A tryptophan, set in a helix beside an aspartate, is the most distinctive residue at this site on the CRISPR-associated protein Cas2 from Halomonadaceae. The site also takes in a histidine-bearing strand, a tyrosine and several more acidic side chains.

The target sequence is: MAIFAVAYDLTLPQEYNAFYECLESYPHIHVMDSLWLVQTDCESGDLRDHLLTHIHKGDALFVSRMNQDWAGAGTQCGDWLKATERQWHRAAQASIAK

The binder, a three-helix miniprotein of 69 residues, starts as: NTRELRREAEELHRMALKATGPDPAIEAQLRELERIVSELIAHSGHRARDKLRRIESRLRWIRERLAAQ

Every structure and effect described here is computed, and none has been confirmed by experiment. The starting design, our initial running best, cannot be placed on the target with confidence.

The first variant changes binder Glu56 to Arg, Arg60 to Ser and Trp61 to Phe, all in helix 3, and is predicted to bind more tightly. A defined pose appears: Arg56 forms a salt bridge with target Glu24, Phe61 rests against target Asp79, Trp80 and Ala83, and Ser60 grazes target His28. A positive charge facing Glu24 and a smaller ring beside Trp80 both make chemical sense, though their shares cannot be separated. All three replacements are carried forward.

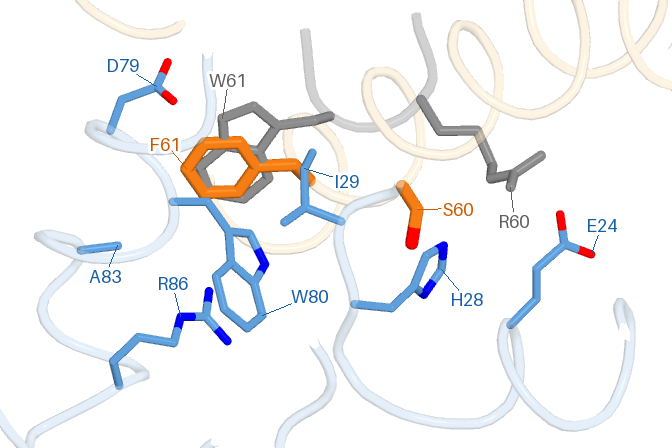
Binder Trp61 to Phe and Arg60 to Ser near target His28, Asp79 and Trp80, with old side chains gray, new ones orange and target residues blue. Here and below, any dashes link polar atoms that lie close in one sampled model; a bond that most other predictions lack is treated as absent in the text.

According to the model, changing binder Arg49 to Gly and Arg53 to Pro greatly decreases binding. Arg49 has no lasting partner in the running best, but Arg53 lies against target Tyr20, and the variant has no reliable pose. Glycine and proline both tend to destabilize helices, so the damage may extend to helix 3 itself.

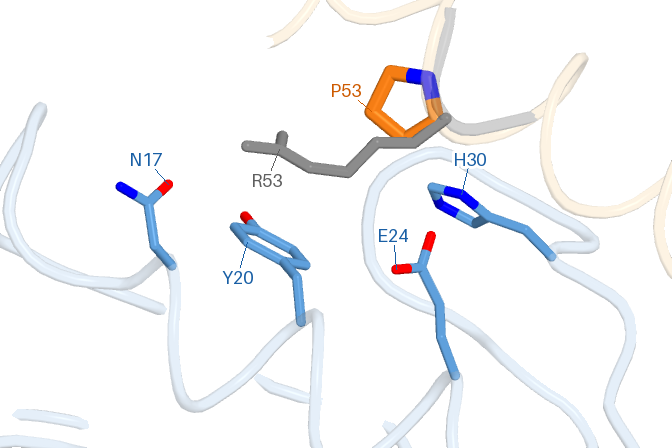
Binder Arg53 to Pro, overlaid on the earlier pose, near target Asn17 and Tyr20.

Introduced into the binder, Arg53 to Val and Ala68 to Asn give a much poorer predicted affinity. The pose again becomes uncertain. Ala68 only brushes target Glu85, so the likelier cause is that a short, branched valine cannot cover target Tyr20 as arginine does.

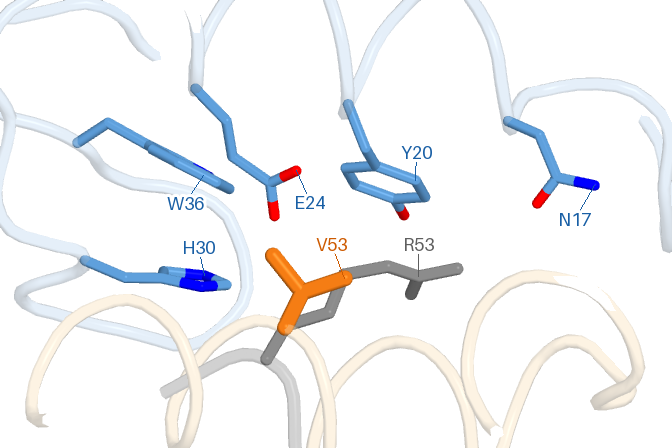
Binder Arg53 to Val with target Asn17, Tyr20 and His30.

With Arg49 to Tyr and Asp50 to Met, the binder is expected to bind far more loosely. Asp50 sits near the like charge of target Asp33, so removing it might seem helpful, and Arg49 has no steady contact to lose. Yet the variant cannot be placed confidently, a result the contacts do not explain.

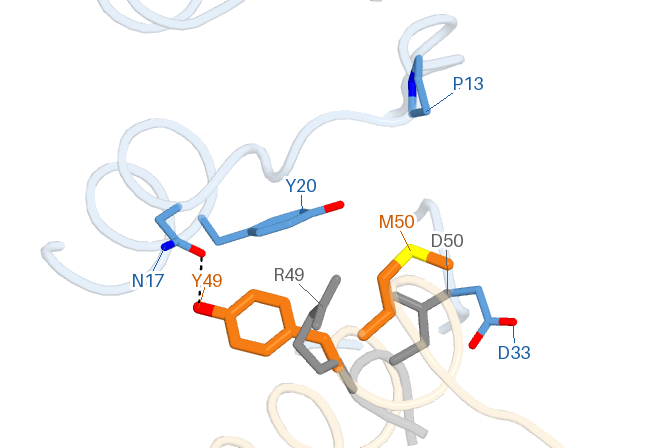
Binder Asp50 to Met and Arg49 to Tyr with target Pro13, Tyr20 and Asp33.

In the model, binder Ser60 to Gln and Phe61 to Arg decrease binding. No dependable pose remains. Arginine could in principle pair with target Asp79, but it is probably a poor substitute for a phenyl ring against target Trp80 and Ala83. The longer side chain near target His28 may also contribute.

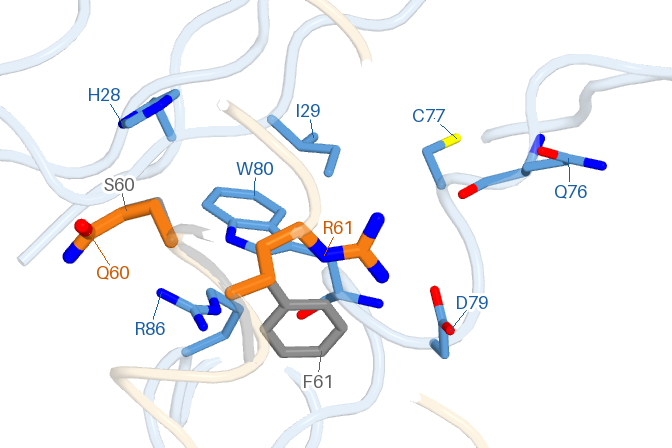
Binder Phe61 to Arg and Ser60 to Gln, overlaid on the earlier pose, near target His28, Asp79 and Trp80.

Changing binder Arg56 to Gln and Phe61 to Trp severely compromises the computed affinity. Glutamine cannot supply the salt bridge to target Glu24, and the bulkier starting ring returns to the position that faces target Trp80. With two features of the first variant removed, the placement is uncertain again.

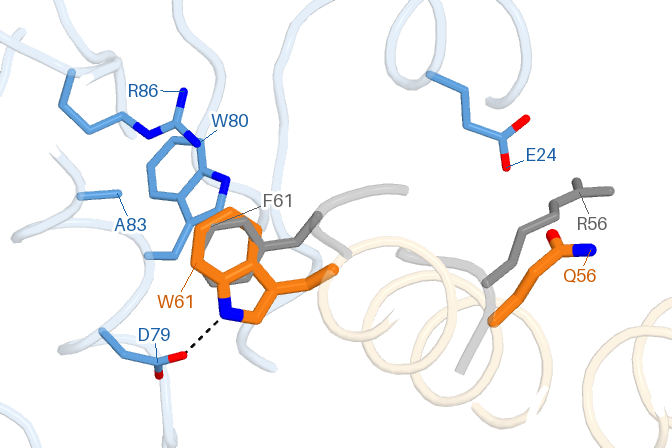
Binder Phe61 to Trp and Arg56 to Gln with target Glu24, Asp79 and Trp80.

Once it carries Glu10 to Met, Glu64 to Met and Ala68 to Asp, the binder is predicted to hold the target much more weakly. In the running best, Glu10 skims target Gln76, while Glu64 lies against target Glu85, despite their like charges, and pairs with target Arg86. The variant has no settled pose, plausibly because it gives up that salt bridge and adds an acid near Glu85.

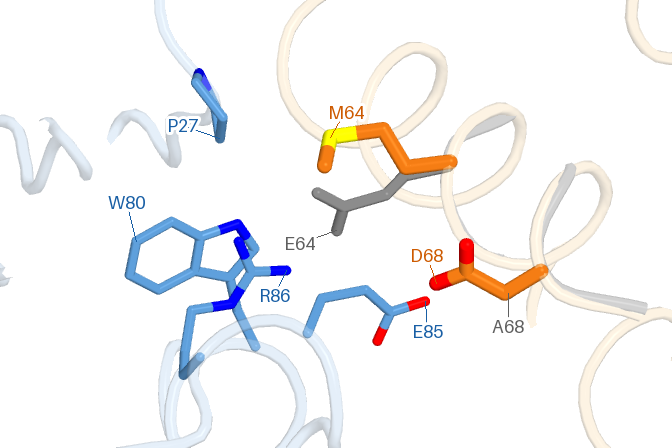
Binder Glu64 to Met and Ala68 to Asp, overlaid on the earlier pose, near target Glu85 and Arg86.

Binder His46 to Arg and Asp50 to Thr increase modelled binding. Thr50 packs against target Asp33 without the old charge repulsion, which may account for the gain, and binder Arg53 acquires a hydrogen bond to target Asn17. There are costs: position 46 gives up its hydrogen bond to the backbone of target Pro13, and binder Arg58 loses its bonds to target Asp79 and the Gln76 backbone. Both replacements are kept.

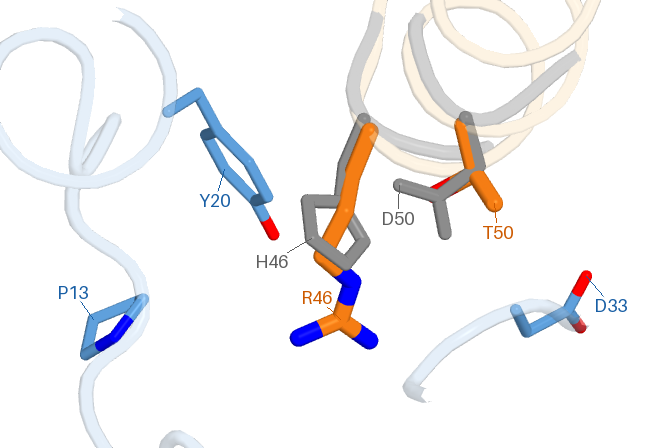
Binder Asp50 to Thr and His46 to Arg with target Pro13, Tyr20 and Asp33.

Introduced together, binder Arg47 to Lys and Arg54 to Lys improve the predicted affinity. Position 47 has no steady contact either way. Lys54 keeps the salt bridge with target Asp33 and the packing against His30, and trades a hydrogen bond to the target's Val31 backbone for packing against Met32 and Asp33. The slimmer side chain seems to fit this strand better. Meanwhile binder Arg46 gains a hydrogen bond to the backbone of target Leu12, and binder Arg49 loses a salt bridge with target Glu15. This becomes the running best.

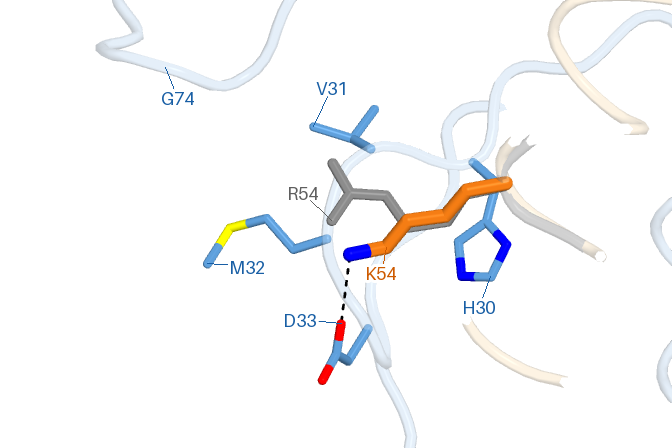
Binder Arg54 to Lys with target His30, Val31, Met32 and Asp33.

With Lys54 to Arg and Phe61 to Trp, the binder is expected to bind more loosely. Arg54 recovers the bond to target Val31 but no longer packs against Asp33. Trp61 meets target Ile29 instead of Ala83, while binder Ser57 loses its own contact with Ile29. The two larger side chains may be nudging helix 3 out of its seat.

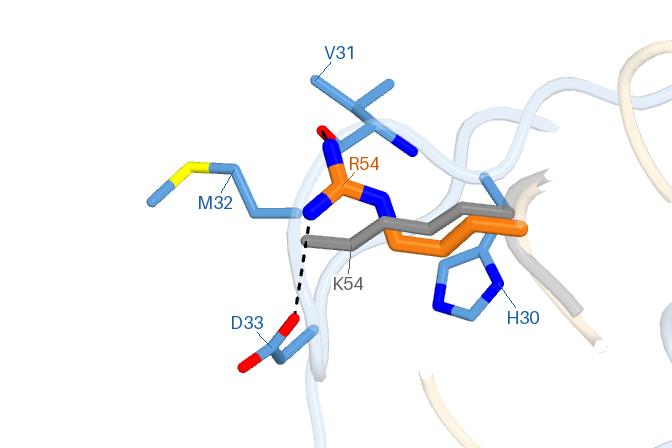
Binder Lys54 to Arg with target His30, Val31, Met32 and Asp33.

According to the model, binder Glu10 to Gln and Arg53 to Val sharply decrease binding. Glu10 is marginal to the interface, whereas Arg53 both bonds to target Asn17 and covers target Tyr20. Valine has now accompanied the loss of a reliable pose alongside two different replacements, which points toward position 53.

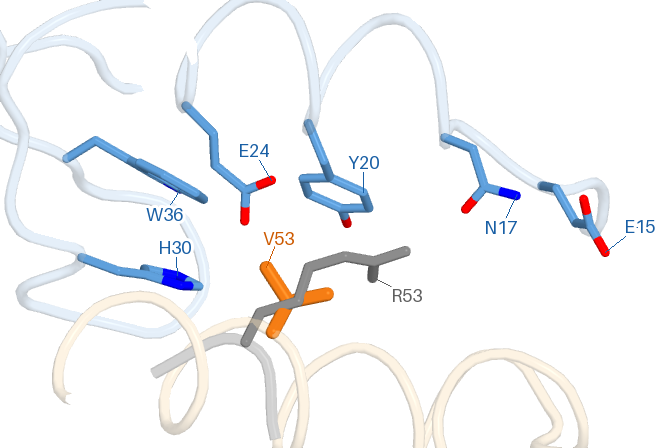
Binder Arg53 to Val with target Glu15, Asn17 and Tyr20.

Changing binder Phe61 to Trp and Glu64 to Arg gives a far lower computed affinity. Arg64 leaves target Glu85 and Arg86 to hydrogen-bond with the target backbone from Glu24 to Tyr26 and lean on Pro27. Trp61 again exchanges target Ala83 for Ile29, and binder Lys54, Ser57 and Arg58 each lose a contact. The new hydrogen bonds apparently cannot repay the missing Arg86 salt bridge and the disturbance along the helix.

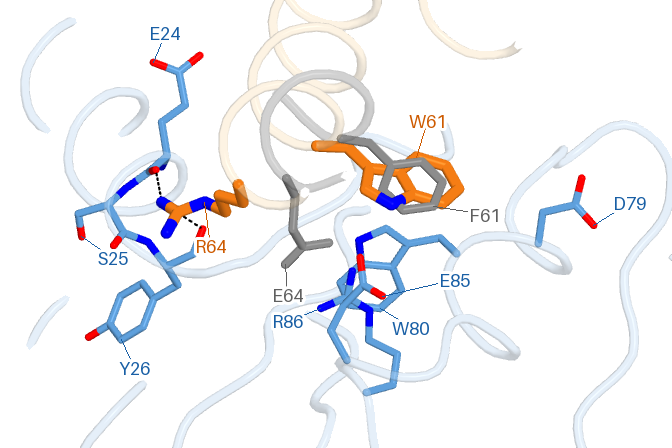
Binder Phe61 to Trp and Glu64 to Arg with target Glu24, Tyr26, Trp80 and Arg86.

Given Gly45 to Asp and Arg58 to Ile, the binder is predicted to bind more tightly. Position 45, in a loop, has no steady target partner before or after. Ile58 gives up a hydrogen bond to target Gln76 and only just reaches Ile29, but binder Lys54 gains a backbone hydrogen bond with target His30. The helix may settle better against the strand, though the contacts offer only a partial explanation. Both replacements stay.

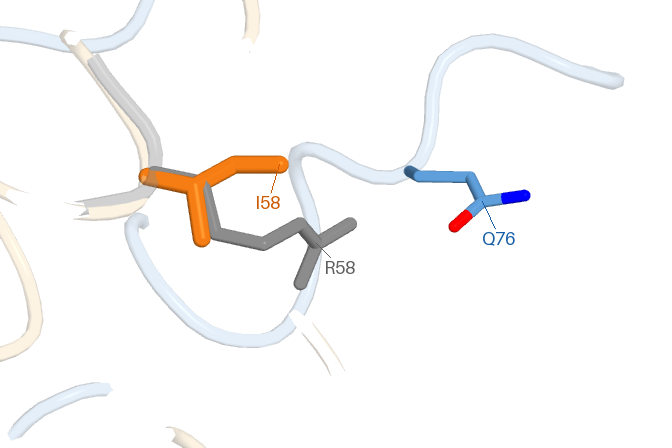
Binder Arg58 to Ile with target Gln76.

In the model, binder Arg56 to Asn, Ser60 to Gln and Ala68 to Asp greatly reduce binding. Gln60 packs against target His28 and hydrogen-bonds to it, but the short, neutral Asn56 loses the salt bridge to target Glu24, and Asp68 brings a like charge close to target Glu85. On this acidic surface, the electrostatic costs probably outweigh the added contact.

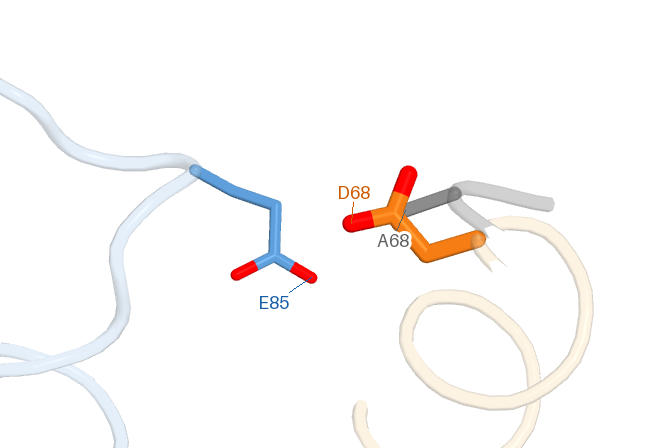
Binder Ala68 to Asp with target Glu85.

Introduced into the binder, Lys18 to Ala, Arg56 to Glu and Ser60 to Arg badly compromise the predicted affinity. Lys18 has no regular contact, but the other two replacements restore starting residues, and the pose is once more undefined. Repulsion from target Glu24 is a likely cause, perhaps with crowding at target His28.

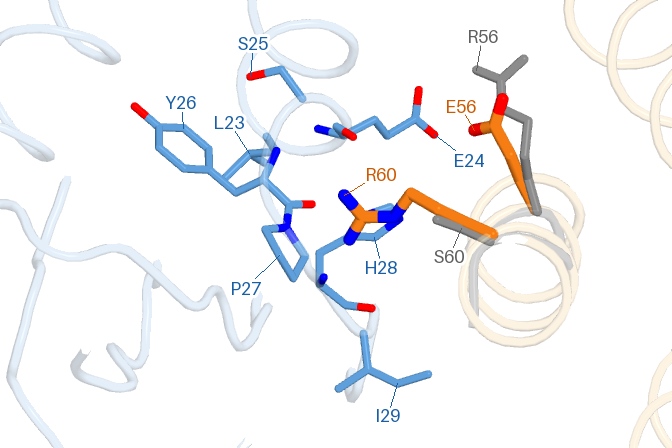
Binder Ser60 to Arg and Arg56 to Glu, overlaid on the earlier pose, near target Glu24 and His28.

With Arg46 to His and Arg53 to Met, the binder is expected to bind less tightly. His46 packs against target Pro13, on a loop that arginine now only skims, and Met53 lies against target Tyr20 and His30. However, the hydrogen bond to target Asn17 goes, as does the backbone bond between binder Lys54 and target His30. Methionine's long, flexible chain seems to reproduce only part of what Arg53 does.

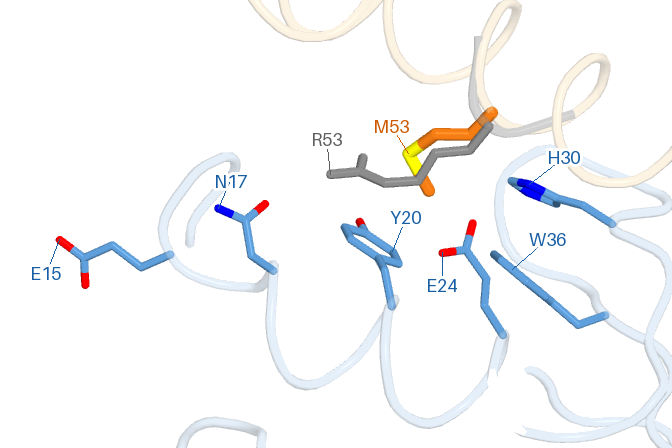
Binder Arg53 to Met with target Asn17, Tyr20 and His30.

Binder Glu10 to Asp, His13 to Leu and Arg31 to Ala increase modelled binding. In helix 1, Asp10 still just reaches target Gln76, while Leu13 makes less contact with target Asp79 than histidine does, and binder Leu17 now packs there. Position 31, in helix 2, stays out of the interface, and binder Lys54 loses its backbone bond with target His30. A better fit of helix 1 is possible, but the contacts do not settle the cause. All three replacements are carried forward.

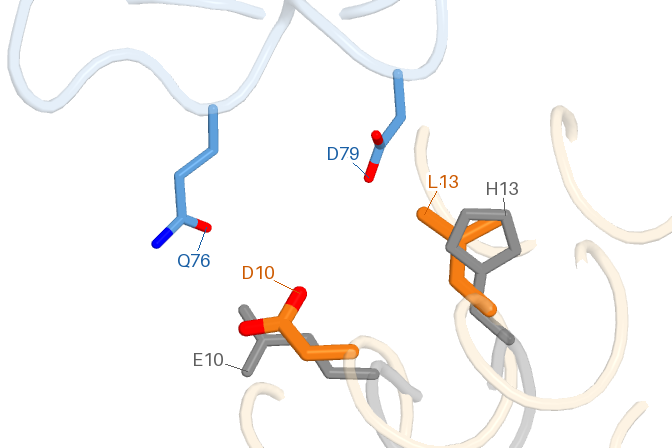
Binder His13 to Leu and Glu10 to Asp with target Gln76 and Asp79.

Changing binder Asp10 to His, Arg53 to Phe and Glu64 to Asn gives a much weaker computed affinity. No trustworthy pose emerges. A rigid ring may not follow target Tyr20 as arginine does, and asparagine cannot form the salt bridge with target Arg86, so helix 3 probably loses its grip in two places.

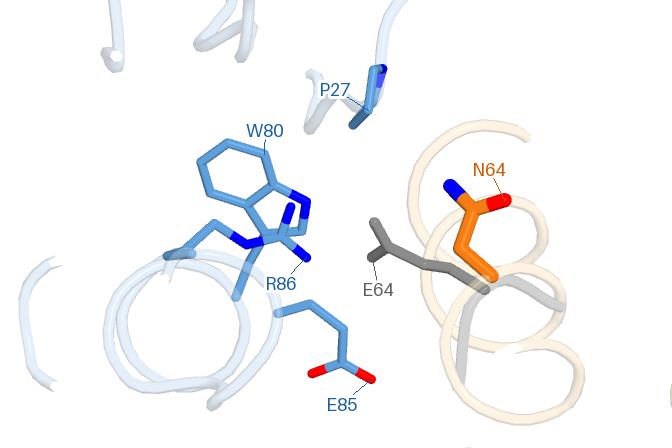
Binder Glu64 to Asn, overlaid on the earlier pose, near target Glu85 and Arg86.

Once it carries Arg6 to Pro, Leu13 to Ile and Ser60 to Val, the binder is predicted to bind far more loosely. Pro6 loses the hydrogen bond to target Gln76 and may distort helix 1, while Ile13 loses the light contact with target Asp79. Val60 grazes target His28 much as serine does, and binder Lys54 stops packing against target Asp33. The losses suggest that helix 1 helps seat the whole binder.

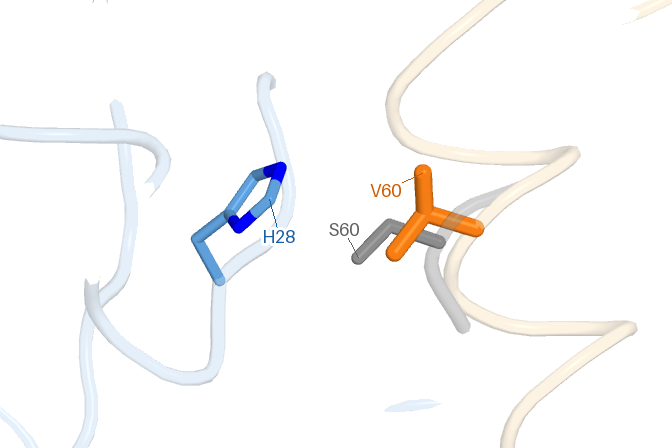
Binder Ser60 to Val with target His28.

The best design overall is the variant that adds Asp10, Leu13 and Ala31 to the binder's accumulated Asp45, Arg46, Lys47, Thr50, Lys54, Arg56, Ile58, Ser60 and Phe61. It has a confidently modelled interface and is predicted to bind far better than the start.

Its sequence is: NTRELRREADELLRMALKATGPDPAIEAQLAELERIVSELIAHSDRKARTKLRKIRSILSFIRERLAAQ

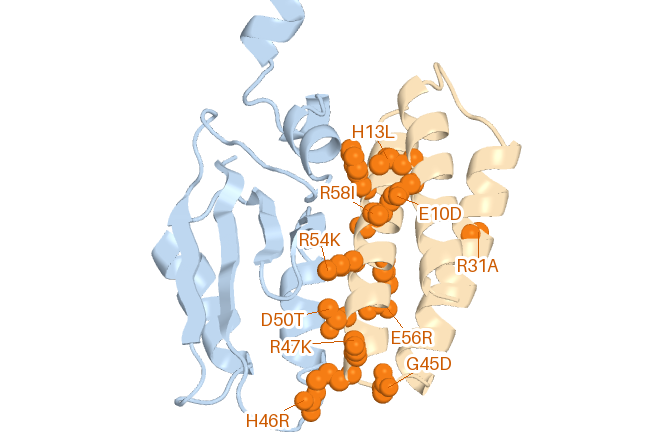
The whole final complex, with the target pale blue, the binder pale orange and side chains that differ from the start as orange spheres.

Against this target, the predictions favor a helix laid across the strand around target His30, with complementary charges along its length. On the binder, that means a small neutral residue at 50 and a lysine at 54 for target Asp33, an arginine at 53 over target Tyr20, and another at 56 for target Glu24. Farther along, they favor phenylalanine at 61 against target Trp80 and glutamate at 64 for target Arg86. Binder Ser57 bonds to the backbone of target His30 and binder Arg65 pairs with target Glu85, though neither is varied here. Helix 1 adds support through Arg6 and Leu17, at target Gln76 and Asp79 respectively.

The predictions disfavor proline in the contacting helices, acids at binder positions 50, 56 or 68, tryptophan or arginine at 61, side chains larger than serine at 60, and every substitute tried for Arg53 or Glu64. Because the replacements always come in groups, each of these preferences is an inference from the combined changes and their modelled contacts.